# Sequence changes in a minibinder against a PadR-family regulator

The target is a bacterial transcription regulator, a PadR N-terminal domain-containing protein.

Target sequence: MNIEDWKSQIKRGSLEFGILLMISKRSYYGYEIISELNKWQILAAKESTIYPLLRRLLKEGFLSSYWQETTEGLPPRKYYSITDTGKTYLAAMSVEWENLLAAIEGLRDG

Starting binder sequence: GADSPRGLELQAQIASLRAQMKVKLGEFYAKAGEIQADGSLSNDEKEDEHNIAQTRTYKDAEPETKELEAAKAELAALQ

Predicted complex (target, then binder):
């Protein structure tokens, strides 16, 4: 296993968390989500990875969506917002993320 | 004014950019039609492919969108 495989495993385990963190701050449409994630190499992901994940988060009730018309002939934008259920889940994810970090530091120090 | 030489240049630029964006929108709807007609895709997969196509359209049109907004703003300032 090379370092790129390890980075991919990290992304697979953290991408949902990163998406919920981002959308918890405001609504985003799909292109913005992908563009924002691509600013961070470890979280960068293609449309073909991101859209199935967004669809799953919608079906689980962690996100909701709405359409916004555009004025200059572009397709309507689908915006994603976090739900109250999503906020509760994000808080739980944050606690477990801290537990993971503490465990890693314990192993390093210990 | 909007009828000044600069105003007329901006109106022509805006018209040209709108025509370019209309072509890109037509390409998006052609792709969306292909996705909807694809019997090998589940409804979930069709939704994902539609969103992917939309995102690619936004990416492809981003330079023209920015240029159009700038031209509209300059033209408005002349009026």
């Amino acid at each position: 296993m090379n370092i790129e495989d390890w980075k991919s495993q990290i992304k697979r385990g953290s991408l949902e968390f990163g998406i919920l963190l981002m959308i918890s701050k405001r609504s985003y449409y799909g292109y913005e989500i992908i563009s924002e994630l691509n600013k961070w190499q470890i979280l960068a992901a293609k449309e073909s990875t991101i859209y199935p994940l967004l669809r799953r988060l919608l079906k689980e009730g962690f996100l909701s969506s709405y359409w916004q018309e555009t004025t200059e002939g572009l397709p309507p934008r689908k915006y994603y917002s976090i739900t109250d259920t999503g906020k509760t889940y994000l808080a739980a994810m944050s606690v477990e993320w801290e537990n993971l970090l503490a465990a890693i530091e314990g192993l390093r120090d210990g | 004014g909007a009828d000044s030489p600069r105003g007329l240049e901006l109106q022509a630029q805006i018209a040209s950019l709108r025509a370019q964006m209309k072509v890109k929108l037509g390409e998006f709807y052609a792709k969306a039609g292909e996705i909807q007609a694809d019997g090998s895709l589940s409804n979930d997969e069709k939704e994902d492919e539609h969103n992917i196509a939309q995102t690619r359209t936004y990416k492809d049109a981003e330079p023209e969108t920015k240029e159009l907004e700038a031209a509209k703003a300059e033209l408005a300032a002349l009026q």

All structures and changes in binding described here are predicted rather than measured.

## 1. M21K+Y58N

Checked computationally, M21K+Y58N looks like a downgrade from the starting design, which remains the parent. On binder helix 2, Y58 lies against target Y29, Y31, L74, P75 and R77 and hydrogen-bonds to the P75 backbone, whereas the small asparagine only grazes this site. On helix 1, K21 keeps methionine's contact with target L74 and adds E72, so losing the aromatic ring is the likelier cause.

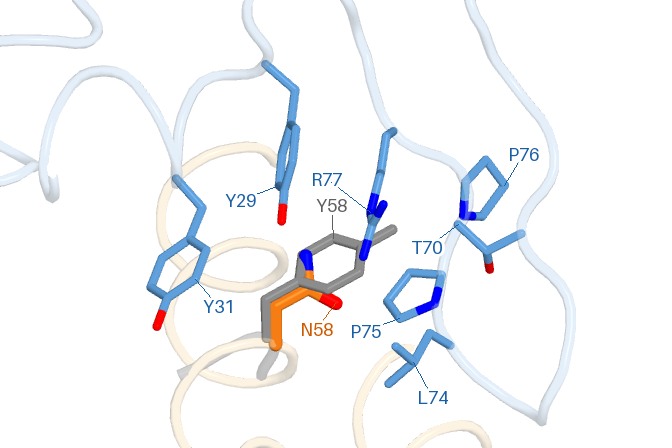
Y58N near target Y29, Y31, L74, P75 and R77, with the old side chain gray, the new one orange and target residues blue. Here and below, any dashes link polar atoms that lie close in one sampled model; some don't hold up in repeat predictions, and the text doesn't count them.

## 2. Y29Q+D44K

With Y29Q+D44K, binding is expected to decrease relative to the parent, which is retained. Binder D44, on helix 2, forms salt bridges with target R55 and K59; lysine puts a positive charge beside both, probably turning attraction into repulsion. The change at binder Y29, on helix 1, removes only a glancing contact with target P76.

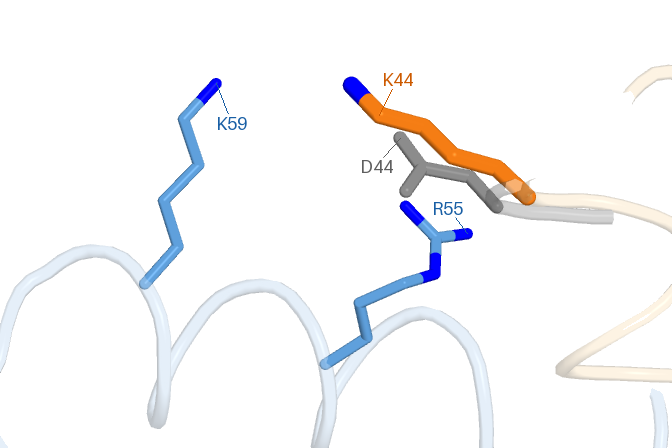
D44K beside target R55 and K59.

## 3. M21K+Q54N

When M21K+Q54N is present, the binder's hold is predicted to tighten, and this mutant becomes the parent. Binder K21 still rests on target L74 and donates a hydrogen bond to the E72 backbone, which a methionine side chain cannot do. On helix 2, the shorter N54 preserves the hydrogen bond to the backbone of target P76. Both polar groups plausibly suit this loop's exposed backbone, but their contributions cannot be separated.

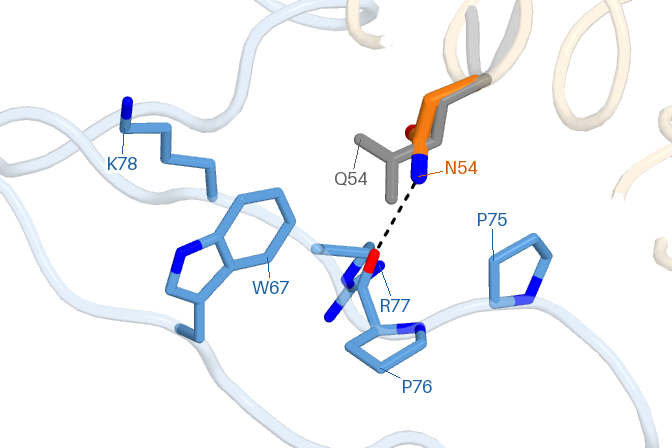
Q54N near target W67, P75 and P76.

## 4. H50Y

H50Y makes predicted binding stronger and is carried forward. On binder helix 2, histidine only brushes target W67, a strand residue, while tyrosine settles against it, probably burying more of the indole ring. Elsewhere, binder D48 packs against target R55, and binder Y58 gains a hydrogen bond to target R77.

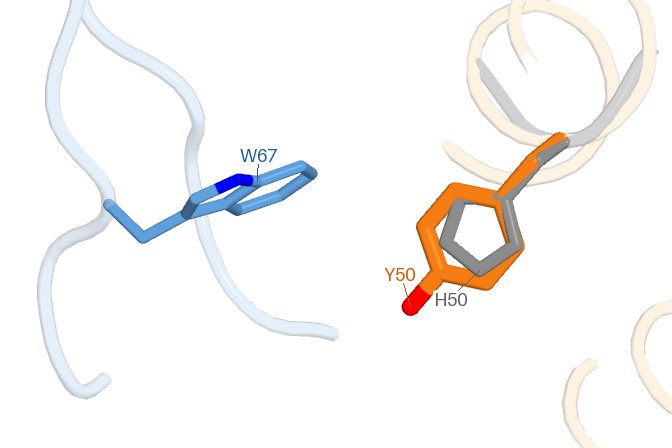
H50Y beside target W67.

## 5. K21Q+I52Y

In the model, K21Q+I52Y is a step down, and the parent stands. Binder Q21 trades lysine's packing against target L74 for faint contacts along that loop. On helix 2, Y52 meets the same target residues as isoleucine (E47, S48 and Y51), but nearby binder D48 loses its packing against target P52 and R55. The larger ring may shift how the helix sits, although either change could be responsible.

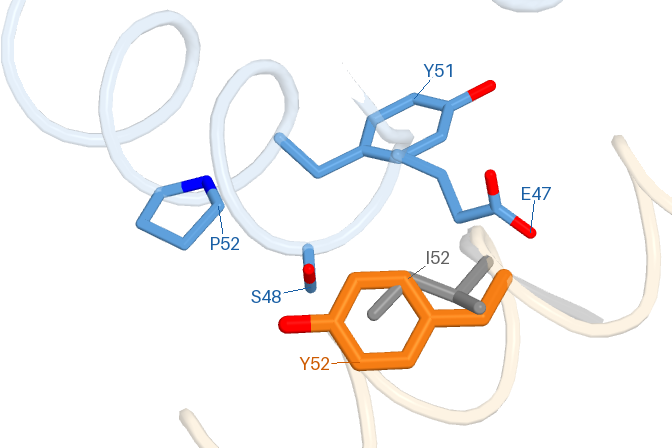
I52Y near target E47, S48, Y51 and P52.

## 6. L25A+N54D

Binding is expected to fall with L25A+N54D, so neither change is kept. Binder L25, on helix 1, covers target G73, L74 and P75; alanine no longer reaches G73. Binder D54 loses the hydrogen bond to the target P76 backbone, plausibly because a carboxylate lacks the amide's donor group. New contacts from binder Y29 and A61 to the same loop apparently do not compensate.

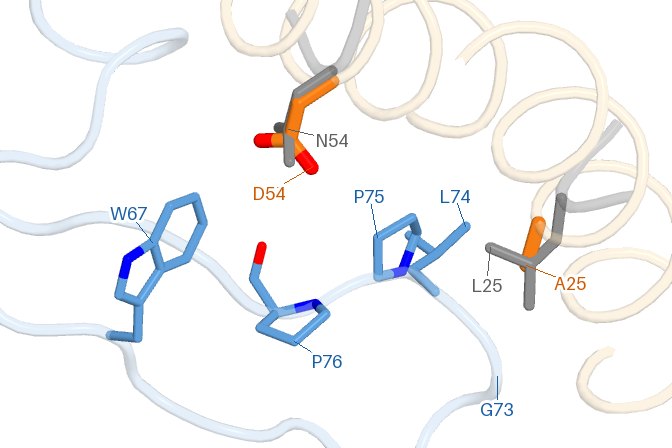
L25A+N54D around target G73, L74, P75 and P76.

## 7. L25H+R56K

With L25H+R56K in place, the modelled hold loosens greatly, and the mutant is dropped. Binder H25 keeps the loop contacts and adds a hydrogen bond to the target G73 backbone, but K56, on helix 2, loses arginine's salt bridge to target E47. Binder I52 also parts from target Y51, and binder Y58 from target Y29 and Y31. Both the missing ion pair and a polar ring at a hydrophobic contact may contribute.

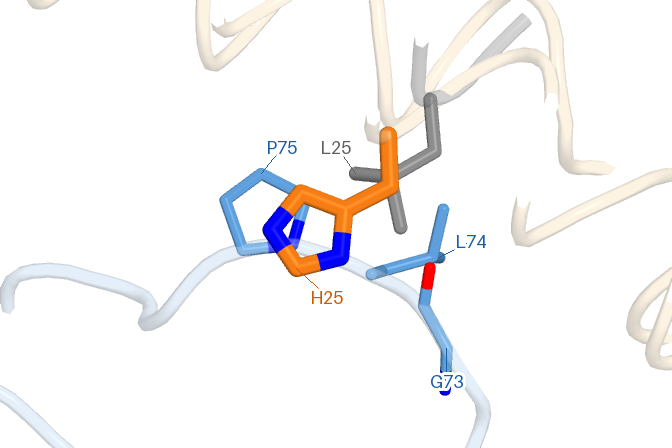
L25H beside target G73, L74 and P75.

## 8. E64Q

E64Q leaves predicted binding about the same, and the parent is unchanged. Neither side chain at this helix 2 position makes a lasting contact with the target, which probably explains why removing the charge matters little. Binder I52 loses its packing against target Y51 without evident cost.

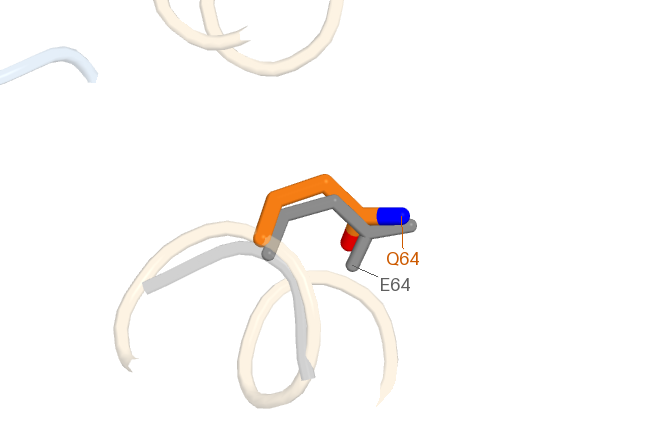
E64Q, with no target residue near enough to be drawn.

## 9. D48K+E62D

Evaluated in silico, D48K+E62D looks like a poorer binder and is set aside. Binder D48 lies against target P52 and forms a salt bridge with R55, a pairing lysine cannot make. Further along helix 2, E62 hydrogen-bonds to target Y31, while aspartate, one methylene shorter, hardly reaches it. Binder E47 picks up a salt bridge to R55, but binder I52 and T55 lose packing against target Y51. Charge and reach may both matter here.

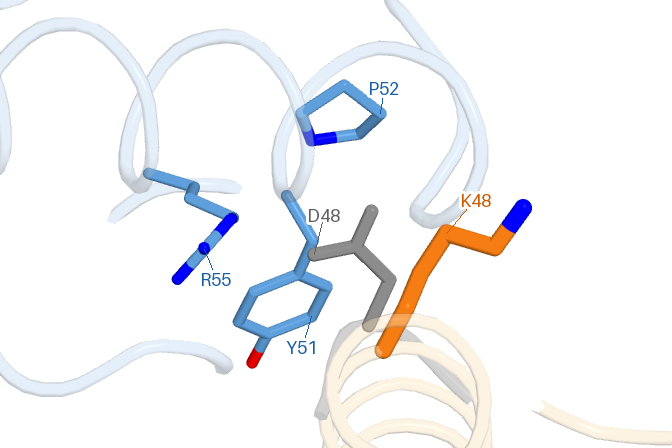
D48K near target Y51, P52 and R55.

## 10. D48W

Once D48W is introduced, binding is expected to drop far below that of the parent, which is kept. Tryptophan lies against target Y51, P52 and R55 but gives up the salt bridge, and binder D44 no longer packs against R55. Although binder E47 again pairs with that arginine, this single change suggests that a small acid suits position 48 much better than a broad hydrophobic surface.

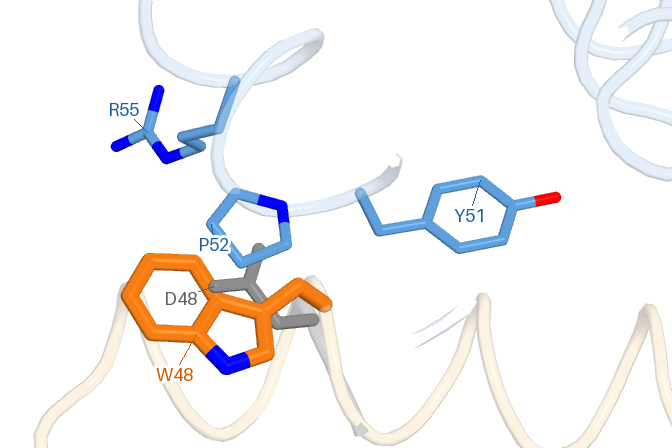
D48W near target Y51, P52 and R55.

## 11. K21I+E47K

Given K21I+E47K, the binder's grip is predicted to slacken sharply, and neither change is adopted. Binder E47, on helix 2, forms a salt bridge with target K78, whereas lysine finds no stable partner. Binder I21 keeps the contact with target L74, though its side chain cannot hydrogen-bond. Charge reversal is a plausible main cause, but it is not tested alone.

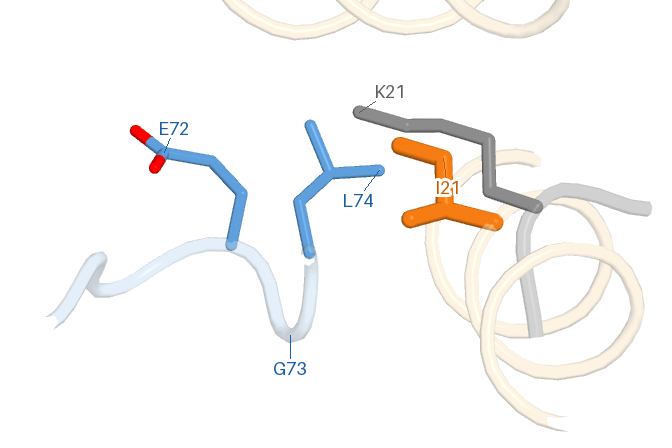
K21I beside target E72, G73 and L74.

## 12. Y58L+E62Q

Y58L+E62Q makes computed binding much weaker, leaving the parent in place. Binder L58 still touches target Y29, L74 and P75, but loses contact with Y31 and R77 and both of tyrosine's hydrogen bonds. Binder Q62 also gives up its hydrogen bond to target Y31. That ring thus loses two partners at once, which may explain the size of the effect.

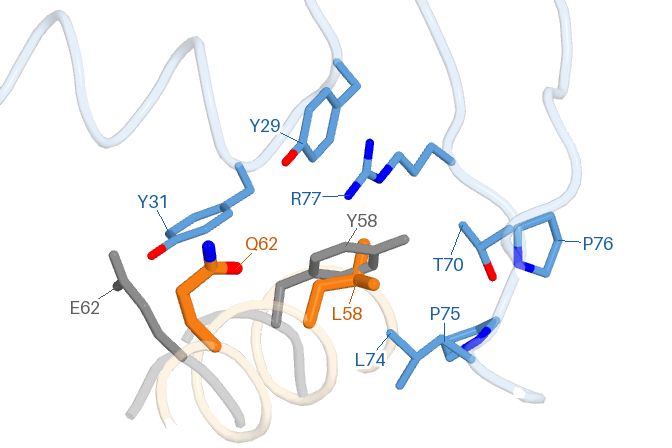
Y58L+E62Q around target Y29, Y31, L74, P75 and R77.

## 13. D60S

By computation, D60S looks neutral, and the parent stays as it is. Neither aspartate nor serine at this binder helix 2 position engages the target consistently, so there is probably little to gain or lose.

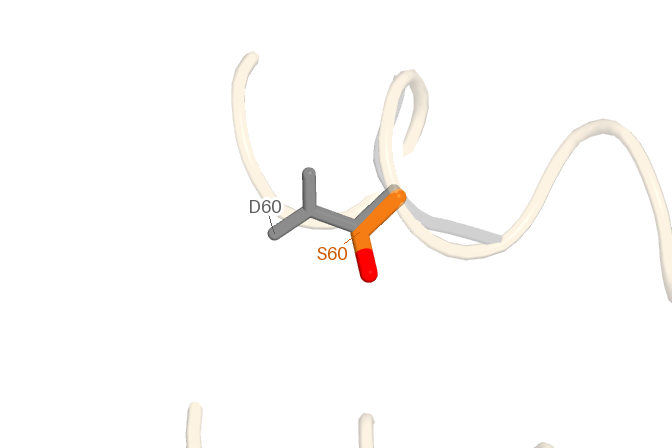
D60S, with no target residue close enough to appear.

## 14. F28V+Y58A

For F28V+Y58A, binding is expected to decrease steeply, and the mutant is discarded. Binder V28, on helix 1, retains the contact with target P75, but A58 keeps only target Y31 from tyrosine's network. Binder K21 and L25 also lose loop contacts, and D44 loses its salt bridge to target R55. As with the other paired replacements of Y58, the missing ring is the likely cause.

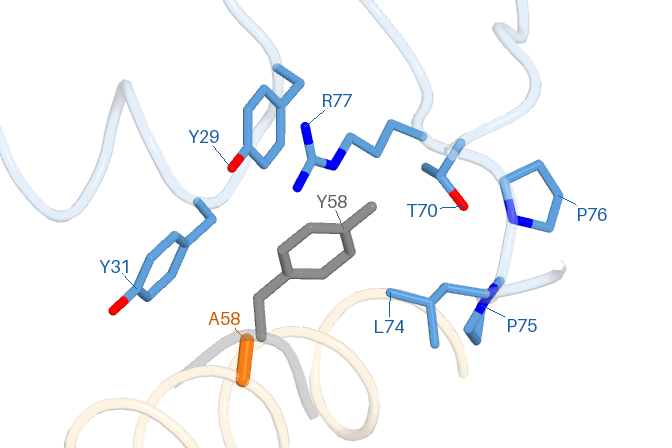
Y58A near target Y29, Y31, L74, P75 and R77.

## 15. D44W+T65V

With D44W+T65V, the predicted hold becomes much looser, so the parent is retained. Binder W44 still lies against target R55 but cannot form a salt bridge, while threonine and valine at binder position 65 both merely skim target L74. Together with the mutant containing D44K, this points to a need for negative charge at position 44.

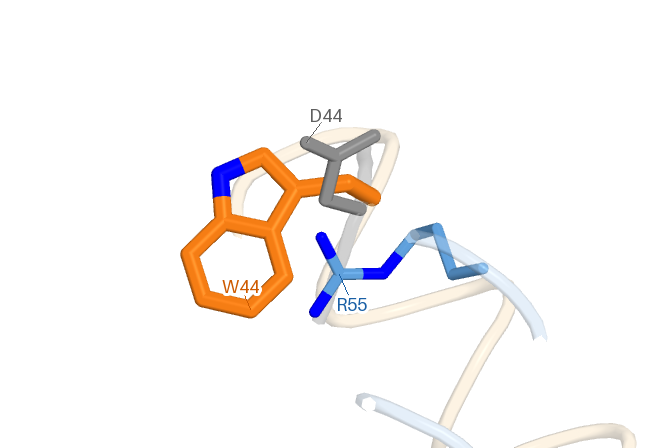
D44W beside target R55.

## 16. N51G+D60S

N51G+D60S makes modelled binding stronger, and both changes are kept. On helix 2, binder N51 rests against target Y51; with glycine, the binder backbone hydrogen-bonds to that tyrosine instead, and binder E47 gains packing against target R55. Because D60S alone is neutral in the same parent, N51G probably accounts for the gain. Removing the side chain may allow a closer approach that outweighs glycine's usual cost in a helix.

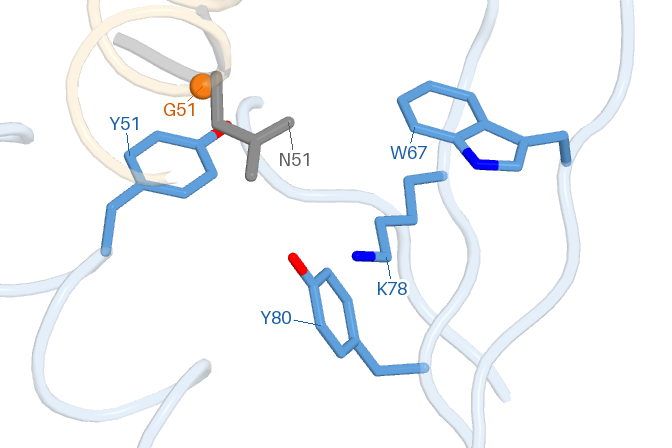
N51G near target Y51, W67, K78 and Y80.

## Final design and target preferences

The best design carries M21K+H50Y+N51G+Q54N+D60S and is predicted to bind far better than the starting design.

Final binder sequence: GADSPRGLELQAQIASLRAQKKVKLGEFYAKAGEIQADGSLSNDEKEDEYGIANTRTYKSAEPETKELEAAKAELAALQ

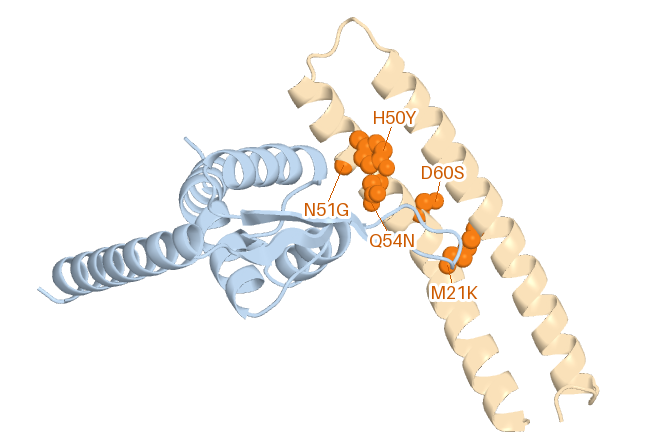
The final complex, with the target pale blue, the binder pale orange and side chains that differ from the start as orange spheres.

The predictions favor tyrosine at binder position 58, packed among target Y29, Y31, L74, P75 and R77, with binder E62 long enough to reach Y31. They also favor acids at binder positions 44, 47 and 48, facing target R55, K59 and K78. Binder R56 and K59 supply the opposite charge to target E47.

Along the target loop from E72 to P76, the preferred binder combines hydrophobic L25 and F28 with hydrogen-bond donors at K21 and N54. Tyrosine at position 50 suits target W67, and glycine at 51 appears to leave room for target Y51, which binder I52 and T55 also contact.

The predictions argue against shrinking Y58 or replacing the acids at 44, 47 and 48 with basic or bulky residues, while positions 60 and 64 tolerate the neutral substitutions tried. Most of these preferences are inferred from paired changes; the most direct evidence concerns positions 48, 50 and 51.